# A nanobody against a family I36 peptidase inhibitor

Let's begin with the surface our binder covers: a set of strands displaying tyrosine, valine and tryptophan, bordered by arginines and lysines, with a leucine-rich stretch nearby. It belongs to a family I36 peptidase inhibitor from Kitasatospora sp. MMS16-BH015.

Here is the target: MSTPAVSKKIALLGLAAASVLAGPAPAEAATTSVKVVRGHGLEACPADYLCLYENPDYNGSADARIWVIGEGKVDSLAASGGDDVARSAYMNANNRNARAYLYAEHAEHGAAVRMDQQVRRRLPAMDDLNGREENGDKVSHLNFDRQVSSTVFWRS

And here is the starting nanobody: QVQLVESGGGLVQAGGSLRLSCAASGYTSDIFDMGWFRQAPGKEREGVAAMDLVFGDTLYADSVKGRFTISRDKGKNTVYLQMDSLKPEDTATYYCAAIEVKDDSPATIHWGQGTQVTVSS

The predicted pose of the binder on its target:
């Protein structure tokens, strides 16, 4: 509910309470799509970001790469070294309407997995997920381990 | 420059039906969510129905469940709101909305101009 005041009506899914946009100034509307850091654990993912982790369980207890992704589309993780690498994920955004899509192919093609506040914002492993094929068919038991190539993320 | 155009509003007796349409034009491949909001005079705009365009899942306000159905036409960038069993309380201006997400930027919500629905007793 704690919505920034000027982010208006972005929450089409989450109609309950119509968390009105009105977010305060978009404090750090990120224009940098992907930063790569080293770390481990959920605490290594900054607030209001989507994080993809090189290893399962958010890199366990050993530092490894984390792709820290701001709002928007990332058509390819290849330039950051993240294409077909991630094995766990965390969407560290608490707004009810935050959502991420993880895609198996570049430019938002291929099978997809959704992360949201209502179902799942943490993926400690990605080898057995509910998702959707590009043709729209829902699929269970989808293996997305090391499959993510593009992303879409918004937090309000 | 996404634009949304609503149609299908009007005056109808309680118990009747209307079907609203929302056609999206411009560059629409970056639209990930679409839905309907409504606003009655003196009230805040409230969500009515929405569809996740990637997964096809739908969501409805409790006040319209079982009476309203959102659907889409995949061959055209058009969503519909079928409104059955209309009540005077459904009287409002209905707005189509869409969420656009572009590279490296916050999402943008686009709004239509609204279409009036009036349900008389």
């Amino acid at each position: 509910m704690s919505t920034p005041a000027v982010s208006k009506k972005i929450a089409l899914l989450g109609l309950a309470a119509a968390s009105v946009l009105a977010g305060p100034a978009p404090a750090e509307a990120a224009t940098t799509s992907v930063k790569v850091v080293r770390g481990h654990g959920l605490e290594a993912c900054p607030a209001d970001y989507l994080c993809l982790y090189e290893n399962p369980d958010y890199n366990g207890s050993a530092d490894a790469r984390i792709w820290v992704i701001g709002e928007g589309k990332v058509d390819s993780l290849a330039a950051s070294g993240g294409d077909d690498v991630a094995r766990s994920a965390y969407m560290n955004a608490n707004n009810r309407n935050a959502r991420a899509y993880l895609y198996a192919e570049h430019a938002e093609h291929g099978a997809a997995v959704r992360m949201d506040q209502q179902v799942r914002r943490r993926l400690p492993a990605m080898d057995d997920l509910n998702g959707r094929e590009e043709n729209g068919d829902k699929v269970s038991h989808l293996n997305f381990d090391r499959q993510v190539s593009s992303t879409v993320f918004w937090r309000s | 420059q996404v634009q949304l155009v609503e149609s299908g509003g009007g005056l109808v007796q309680a118990g009747g039906s209307l079907r609203l349409s929302c056609a999206a034009s411009g560059y629409t491949s970056d639209i990930f969510d679409m839905g309907w909001f409504r606003q009655a005079p003196g009230k805040e705009r409230e969500g009515v129905a929405a569809m996740d365009l990637v997964f096809g899942d739908t969501l409805y306000a409790d006040s319209v469940k079982g009476r309203f159905t959102i659907s889409r036409d995949k061959g055209k960038n058009t969503v519909y709101l079928q409104m059955d069993s209309l009540k005077p309380e459904d009287t409002a201006t209905y707005y189509c909305a869409a969420i656009e997400v572009k590279d490296d930027s916050p999402a943008t919500i686009h709004w239509g101009q609204g279409t009036q629905v009036t349900v008389s007793s």

Every structure and binding effect I describe is a model's prediction, not an experimental finding. Numbering runs sequentially along each chain, with no antibody scheme. A script makes each candidate by substituting residues in the best design so far, which I call the working design, and the changes fall in its binding loops, CDR1, CDR2 and CDR3.

## The strand surface and its charged border

We start with L59M in CDR2 and V101F in CDR3 versus the starting design: a large predicted advantage to the starting design. Binder L59 rests on target L13, and binder V101 fits against target G72, V152 and W154. The candidate cannot be placed reliably. Phenylalanine may be too bulky, but I can't separate the substitutions.

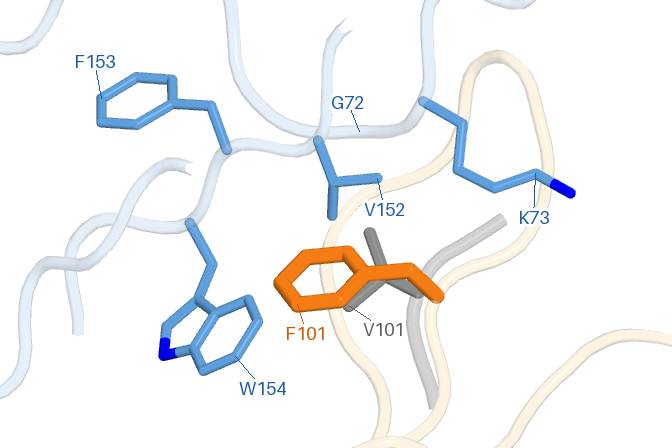
V101F is overlaid on the earlier pose near target G72, V152 and W154, with the old side chain gray, the new one orange and target residues blue. Each close-up shows one of several predicted models, with close polar atoms joined by dashes; the discussion ignores those that don't recur across predictions.

D30W in CDR1, compared with the working design, is predicted to reduce affinity sharply. The aspartate forms a salt bridge with target K73, and with tryptophan no convincing complex emerges. A large neutral ring is presumably a poor replacement for that charge pair.

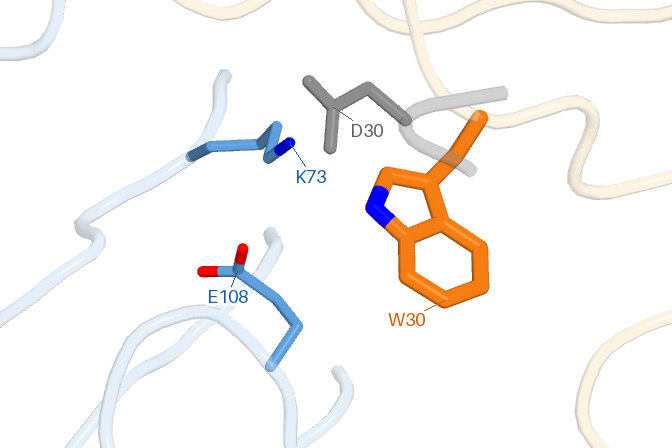
D30W is shown with target K73 and E108.

The way I see it, V54I in CDR2 is a loss for predicted binding. Either side chain lies against target Y101, but the backbone hydrogen bond to target R132 disappears. The binder shifts, separating its F32 from target K73 and its D57 from target K138. There seems to be little room for an extra carbon.

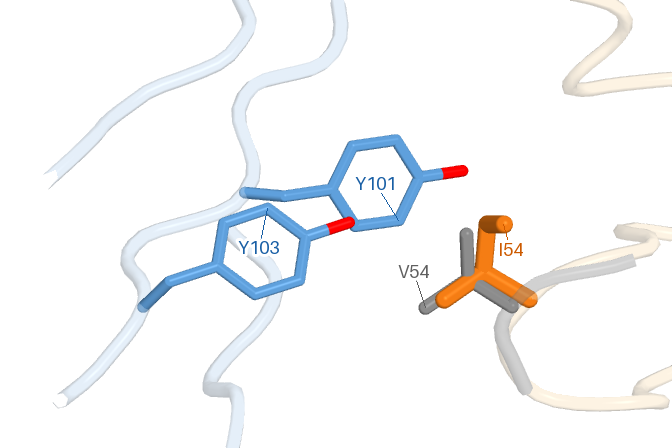
V54I is shown with target Y101 and Y103.

Applied to the working design, F55E with D57Y in CDR2 strongly disfavors modelled binding. Binder F55 nestles among target Y101, A112, V113, R114, G131 and R132, while binder D57 pairs with target R114 and K138. The candidate has no dependable placement, plausibly because it gives up aromatic packing and a well-positioned charge together.

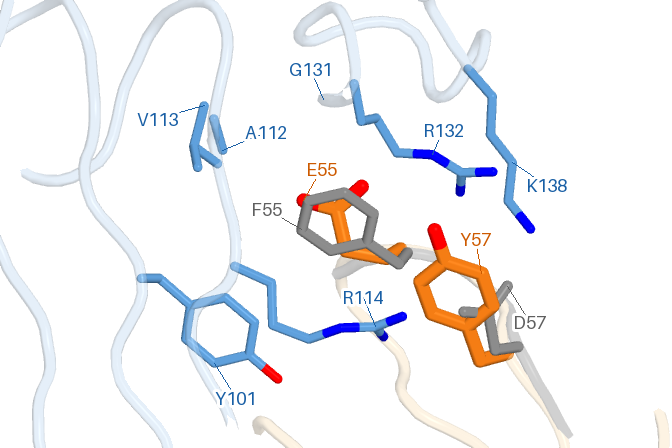
F55E and D57Y are overlaid on the earlier pose near target Y101, R114, R132 and K138.

Now D57S in CDR2 and P106L in CDR3 versus the working design: the prediction heavily favors the working design. Serine lacks the charge for salt bridges to target R114 and K138, whereas binder P106 only grazes target E71. I suspect the missing charge, though this pair yields no trustworthy structure to inspect.

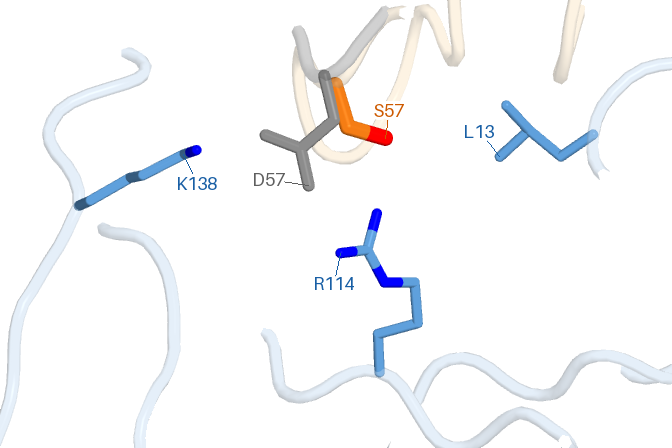
D57S is overlaid on the earlier pose near target L13, R114 and K138.

D33Q with G35S, both in CDR1, is predicted to leave affinity about the same. The salt bridge from binder D33 to target R99 gives way to glancing contact with target R99 and W154, and binder position 35 has no lasting contact either way. The pose moves, and binder F32 leaves target Y101. These losses don't explain the tie, and we keep the starting design.

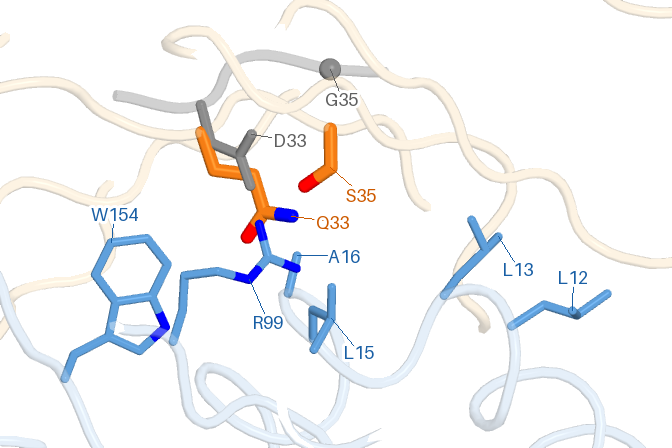
D33Q and G35S are shown with target L13, L15, R99 and W154.

## Around target W154 and the N-terminal stretch

As I read the prediction, F32Y in CDR1 with I99K and I109Y in CDR3 is a gain for binding. In a shifted pose, binder Y32 keeps target Y101, V152 and W154 but leaves K73. Binder K99 still lies along target W154 and adds a hydrogen bond to the target's S156 backbone. Binder I109 only brushes target K8, whereas its replacement meets target G14 and hydrogen-bonds to its backbone. The added polar groups may help, though no substitution earns individual credit. All three enter the working design.

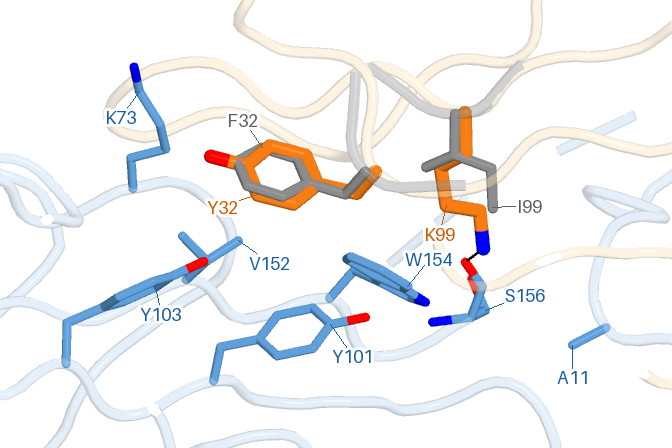
F32Y and I99K are shown with target Y101, V152, W154 and S156.

Applied to this new working design, L59E, S105F and P106T strongly disfavor computed binding. Binder L59 now leans on target K9 and I10, binder S105 bonds backbone to backbone with target E71 and G72, and binder P106 skims target E71. No reliable arrangement is found for the candidate. Charge at a greasy contact or crowding in CDR3 could be responsible.

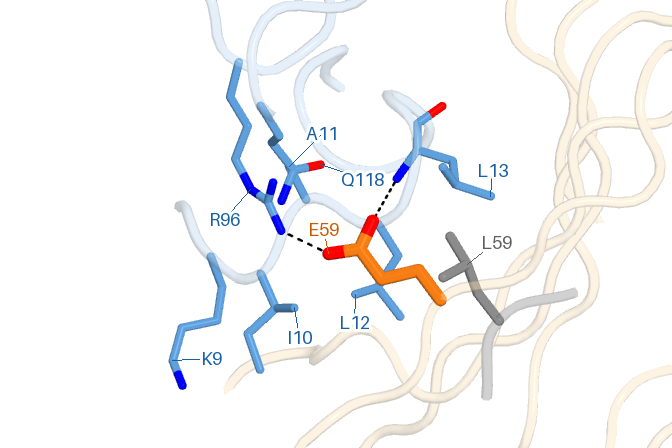
L59E is shown with target K9, I10, L12 and L13.

Take A50G and D57E in CDR2, plus V101I, against the working design: predicted advantage to the working design. The pose shifts, and glycine loses alanine's contact with target L12. Glutamate touches target R114 but lacks the salt bridges to R114 and K138, suggesting that length matters as well as charge. Isoleucine retains valine's partners.

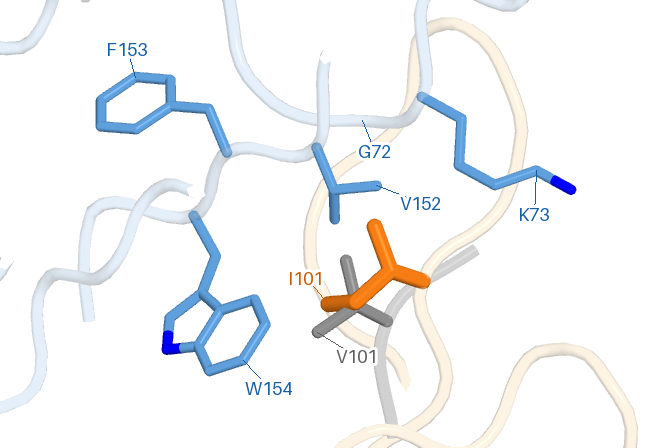
V101I is shown with target G72, V152 and W154.

Y32H, L59M and K99W together are predicted to reduce affinity greatly. Binder Y32 and K99 both contact target W154, and binder L59 sits against target K9 and I10. The candidate's position is unresolved, so I can only suggest that a smaller ring at 32 and a bulky one at 99 disturb the packing. Methionine at 59 has now appeared in two losing combinations, neither of which isolates it.

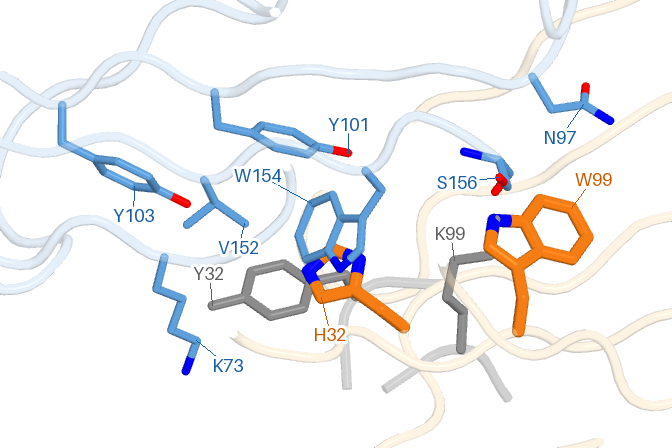
Y32H and K99W are shown with target Y101, V152, W154 and S156.

## The footholds of CDR2 and CDR3

To my eye, F55Q is a large loss for predicted binding. The phenylalanine ring spans the target surface around Y101, R114 and R132, and with glutamine the model finds no credible fit. Because this substitution stands alone, it points directly to binder F55, whose broad nonpolar face a flexible amide probably cannot replace.

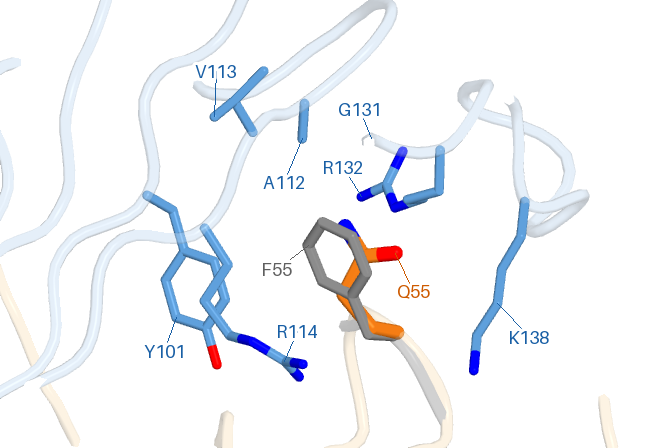
F55Q is overlaid on the earlier pose near target Y101, A112, R114 and R132.

Introduced into CDR3, V101Q, K102Q and P106N are expected to disfavor binding strongly. Binder V101 occupies the patch at target G72, V152 and W154, binder K102 makes a backbone bond with target K73, and binder P106 hardly reaches target E71. The new contacts are uncertain. Since glutamine at 102 could still make a backbone bond, my first suspect is polarity at 101.

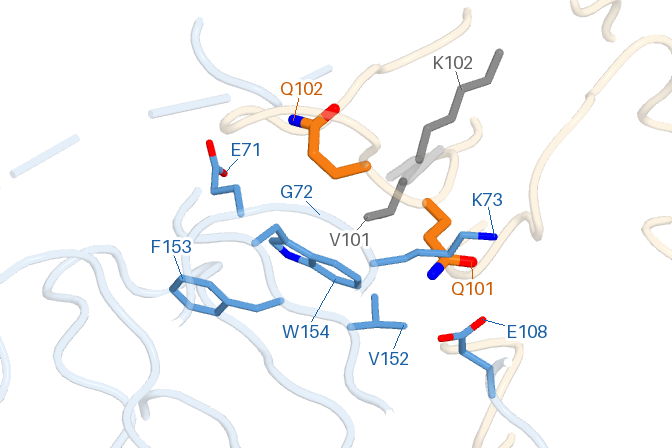
V101Q and K102Q are overlaid on the earlier pose near target G72, K73, V152 and W154.

S105A in CDR3 versus the working design: a predicted tie. The backbone bonds to target E71 and G72 persist, which may be why the hydroxyl is dispensable. A backbone hydrogen bond to target T32 appears, while binder D104 loses touch with target S33. The working design keeps serine.

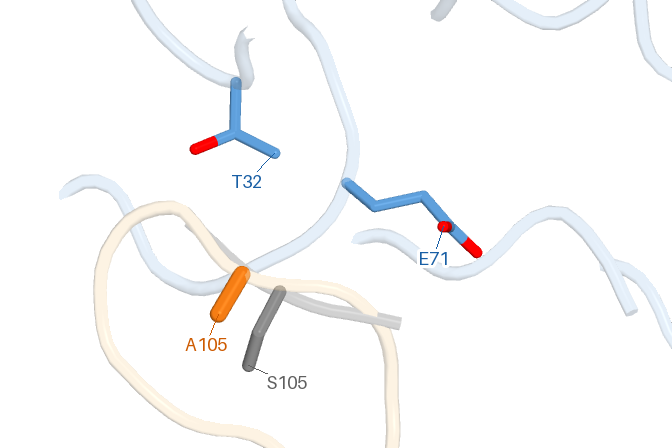
S105A is shown with target T32 and E71.

D57W, compared with the working design, is predicted to weaken affinity severely. Aspartate's salt bridges to target R114 and K138 are unavailable to tryptophan, and the candidate finds no clear seat. Together with the serine, tyrosine and glutamate candidates, this suggests that the site prefers a short acidic side chain.

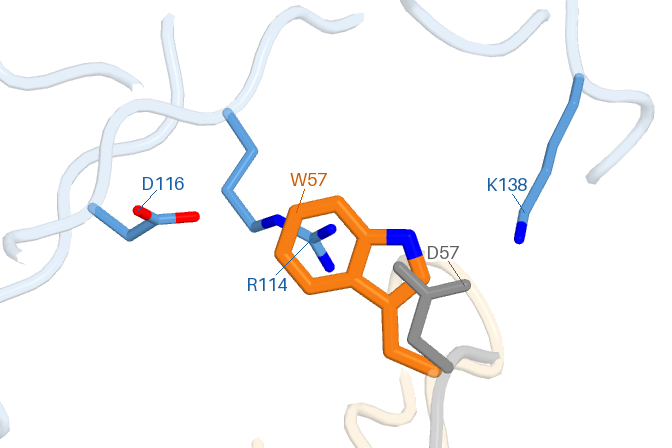
D57W is overlaid on the earlier pose near target R114, D116 and K138.

## CDR3 and the loop around target K73

The way I see it, D103N in CDR3 is a gain for modelled binding. The aspartate sits near another negative charge, target D75. Asparagine instead hydrogen-bonds to that residue and rests against target K73, so a repulsion apparently becomes an attraction. The pose adjusts and binder K99 loses its bond to target S156, but we carry N103 forward.

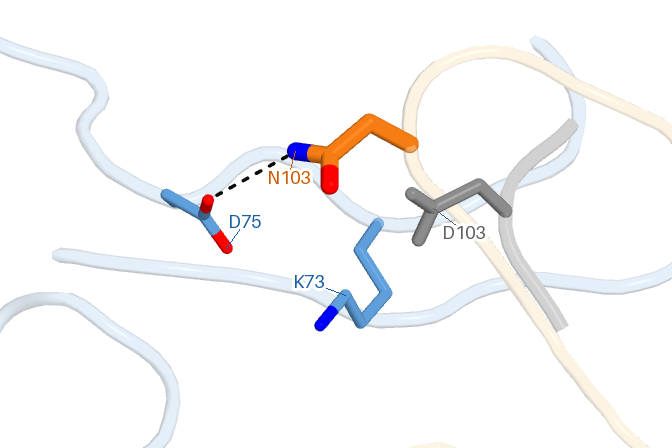
D103N is shown with target K73 and D75.

Applied to that working design, K99L with K102G disfavors predicted binding. Binder K99 touches target L13 and W154 at this stage, and leucine keeps only W154. Glycine preserves the backbone bond to target K73. As the pose shifts, target R132 even gains a backbone hydrogen bond with binder F55 and a salt bridge with binder D57. The contacts don't readily explain the result; perhaps glycine loosens the loop.

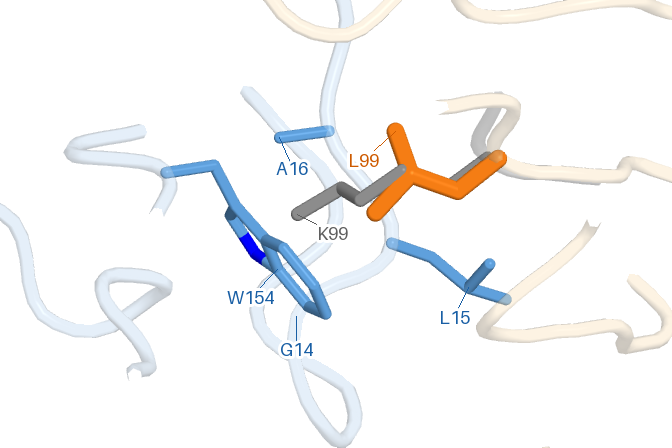
K99L is shown near target G14, L15, A16 and W154, with the old binder overlaid on the new pose.

L59V in CDR2 and D104N in CDR3 versus the working design: predicted advantage to the candidate. Where leucine now touches target L12, valine reaches target I10, L12 and L15. Asparagine keeps the backbone bond to target K73 but drops the contact with target S33, and binder F55 gains contact with target K138. Better nonpolar packing or less negative charge in CDR3 could account for it, and both substitutions go forward.

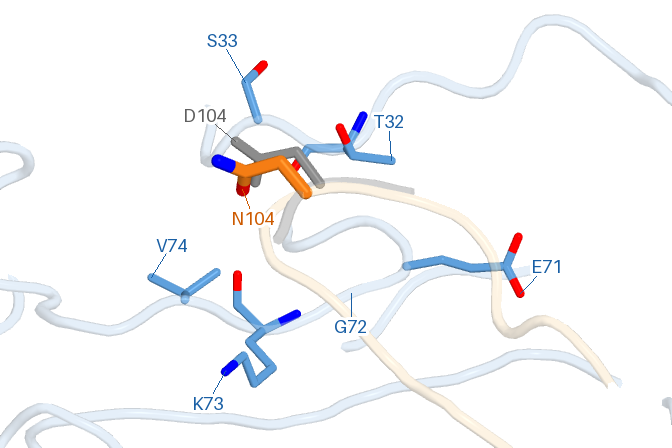
D104N is shown with target S33, E71, G72 and K73.

V101S with N103Y, compared with the working design, is predicted to cut affinity steeply. Serine retains target W154 but loses G72 and V152, while tyrosine stays against target K73 without the hydrogen bond to D75. The binder moves, its F55 leaving target K138 and its N104 losing the backbone bond to target K73. New contacts from binder D33 and F37 to target L15, and from binder V59 to target L13, apparently don't compensate.

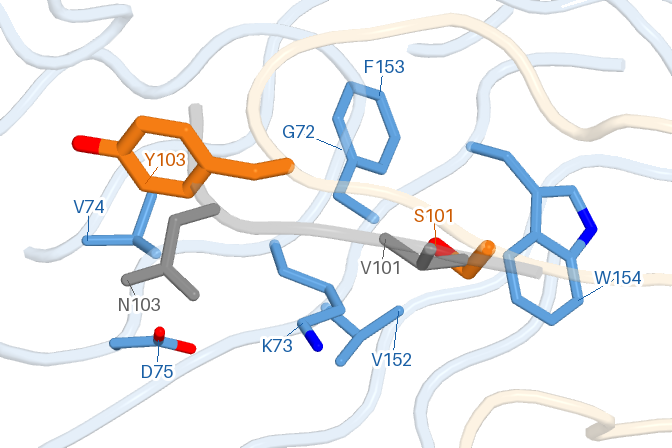
V101S and N103Y are shown with target G72, K73, D75, V152 and W154.

## The interface as a whole

The best design overall carries F32Y, L59V, I99K, D103N, D104N and I109Y. It is predicted to bind far better than the start, and its interface is modelled with confidence.

Its sequence is: QVQLVESGGGLVQAGGSLRLSCAASGYTSDIYDMGWFRQAPGKEREGVAAMDLVFGDTVYADSVKGRFTISRDKGKNTVYLQMDSLKPEDTATYYCAAKEVKNNSPATYHWGQGTQVTVSS

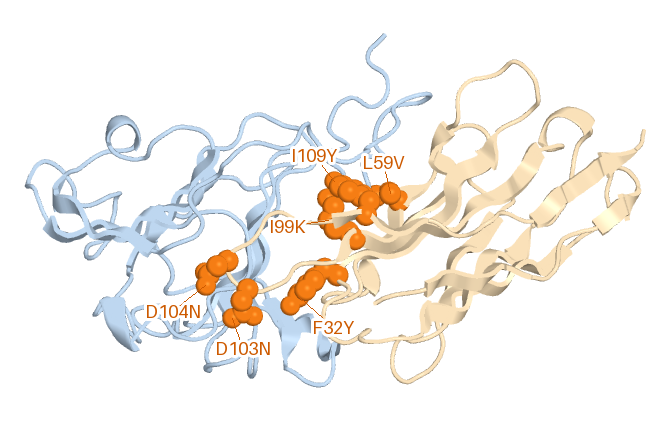
The final complex shows the target in pale blue and the binder in pale orange, with side chains that differ from the start as orange spheres.

So what does this target want? On the strands, the predictions favor closely fitted nonpolar surfaces: phenylalanine at binder position 55, compact valines at 54 and 101, and an aromatic ring at 32. At the basic border they favor aspartates, with binder D30 facing target K73 and binder D57 facing target R114 and K138. Binder D52 pairs with target R99 and R114 but is never varied, while the charge at binder 33 appears more negotiable.

Along the target's E71 to D75 loop, the predictions favor backbone hydrogen bonds from binder 102, 104 and 105, plus a neutral amide at binder 103. They also favor binder V59 against the leucine-rich stretch, and binder K99 and Y109, which both reach the target's S156 backbone in the final model. Those three, like binder Y32 and N104, have support only in combinations.

The predictions argue against an acid facing target D75, tryptophan in place of the aspartates at binder 30 or 57, a polar replacement at 55 and extra bulk at 54. Every candidate that replaces binder V101 also fares worse, always alongside other substitutions, so I would keep that side chain small and nonpolar.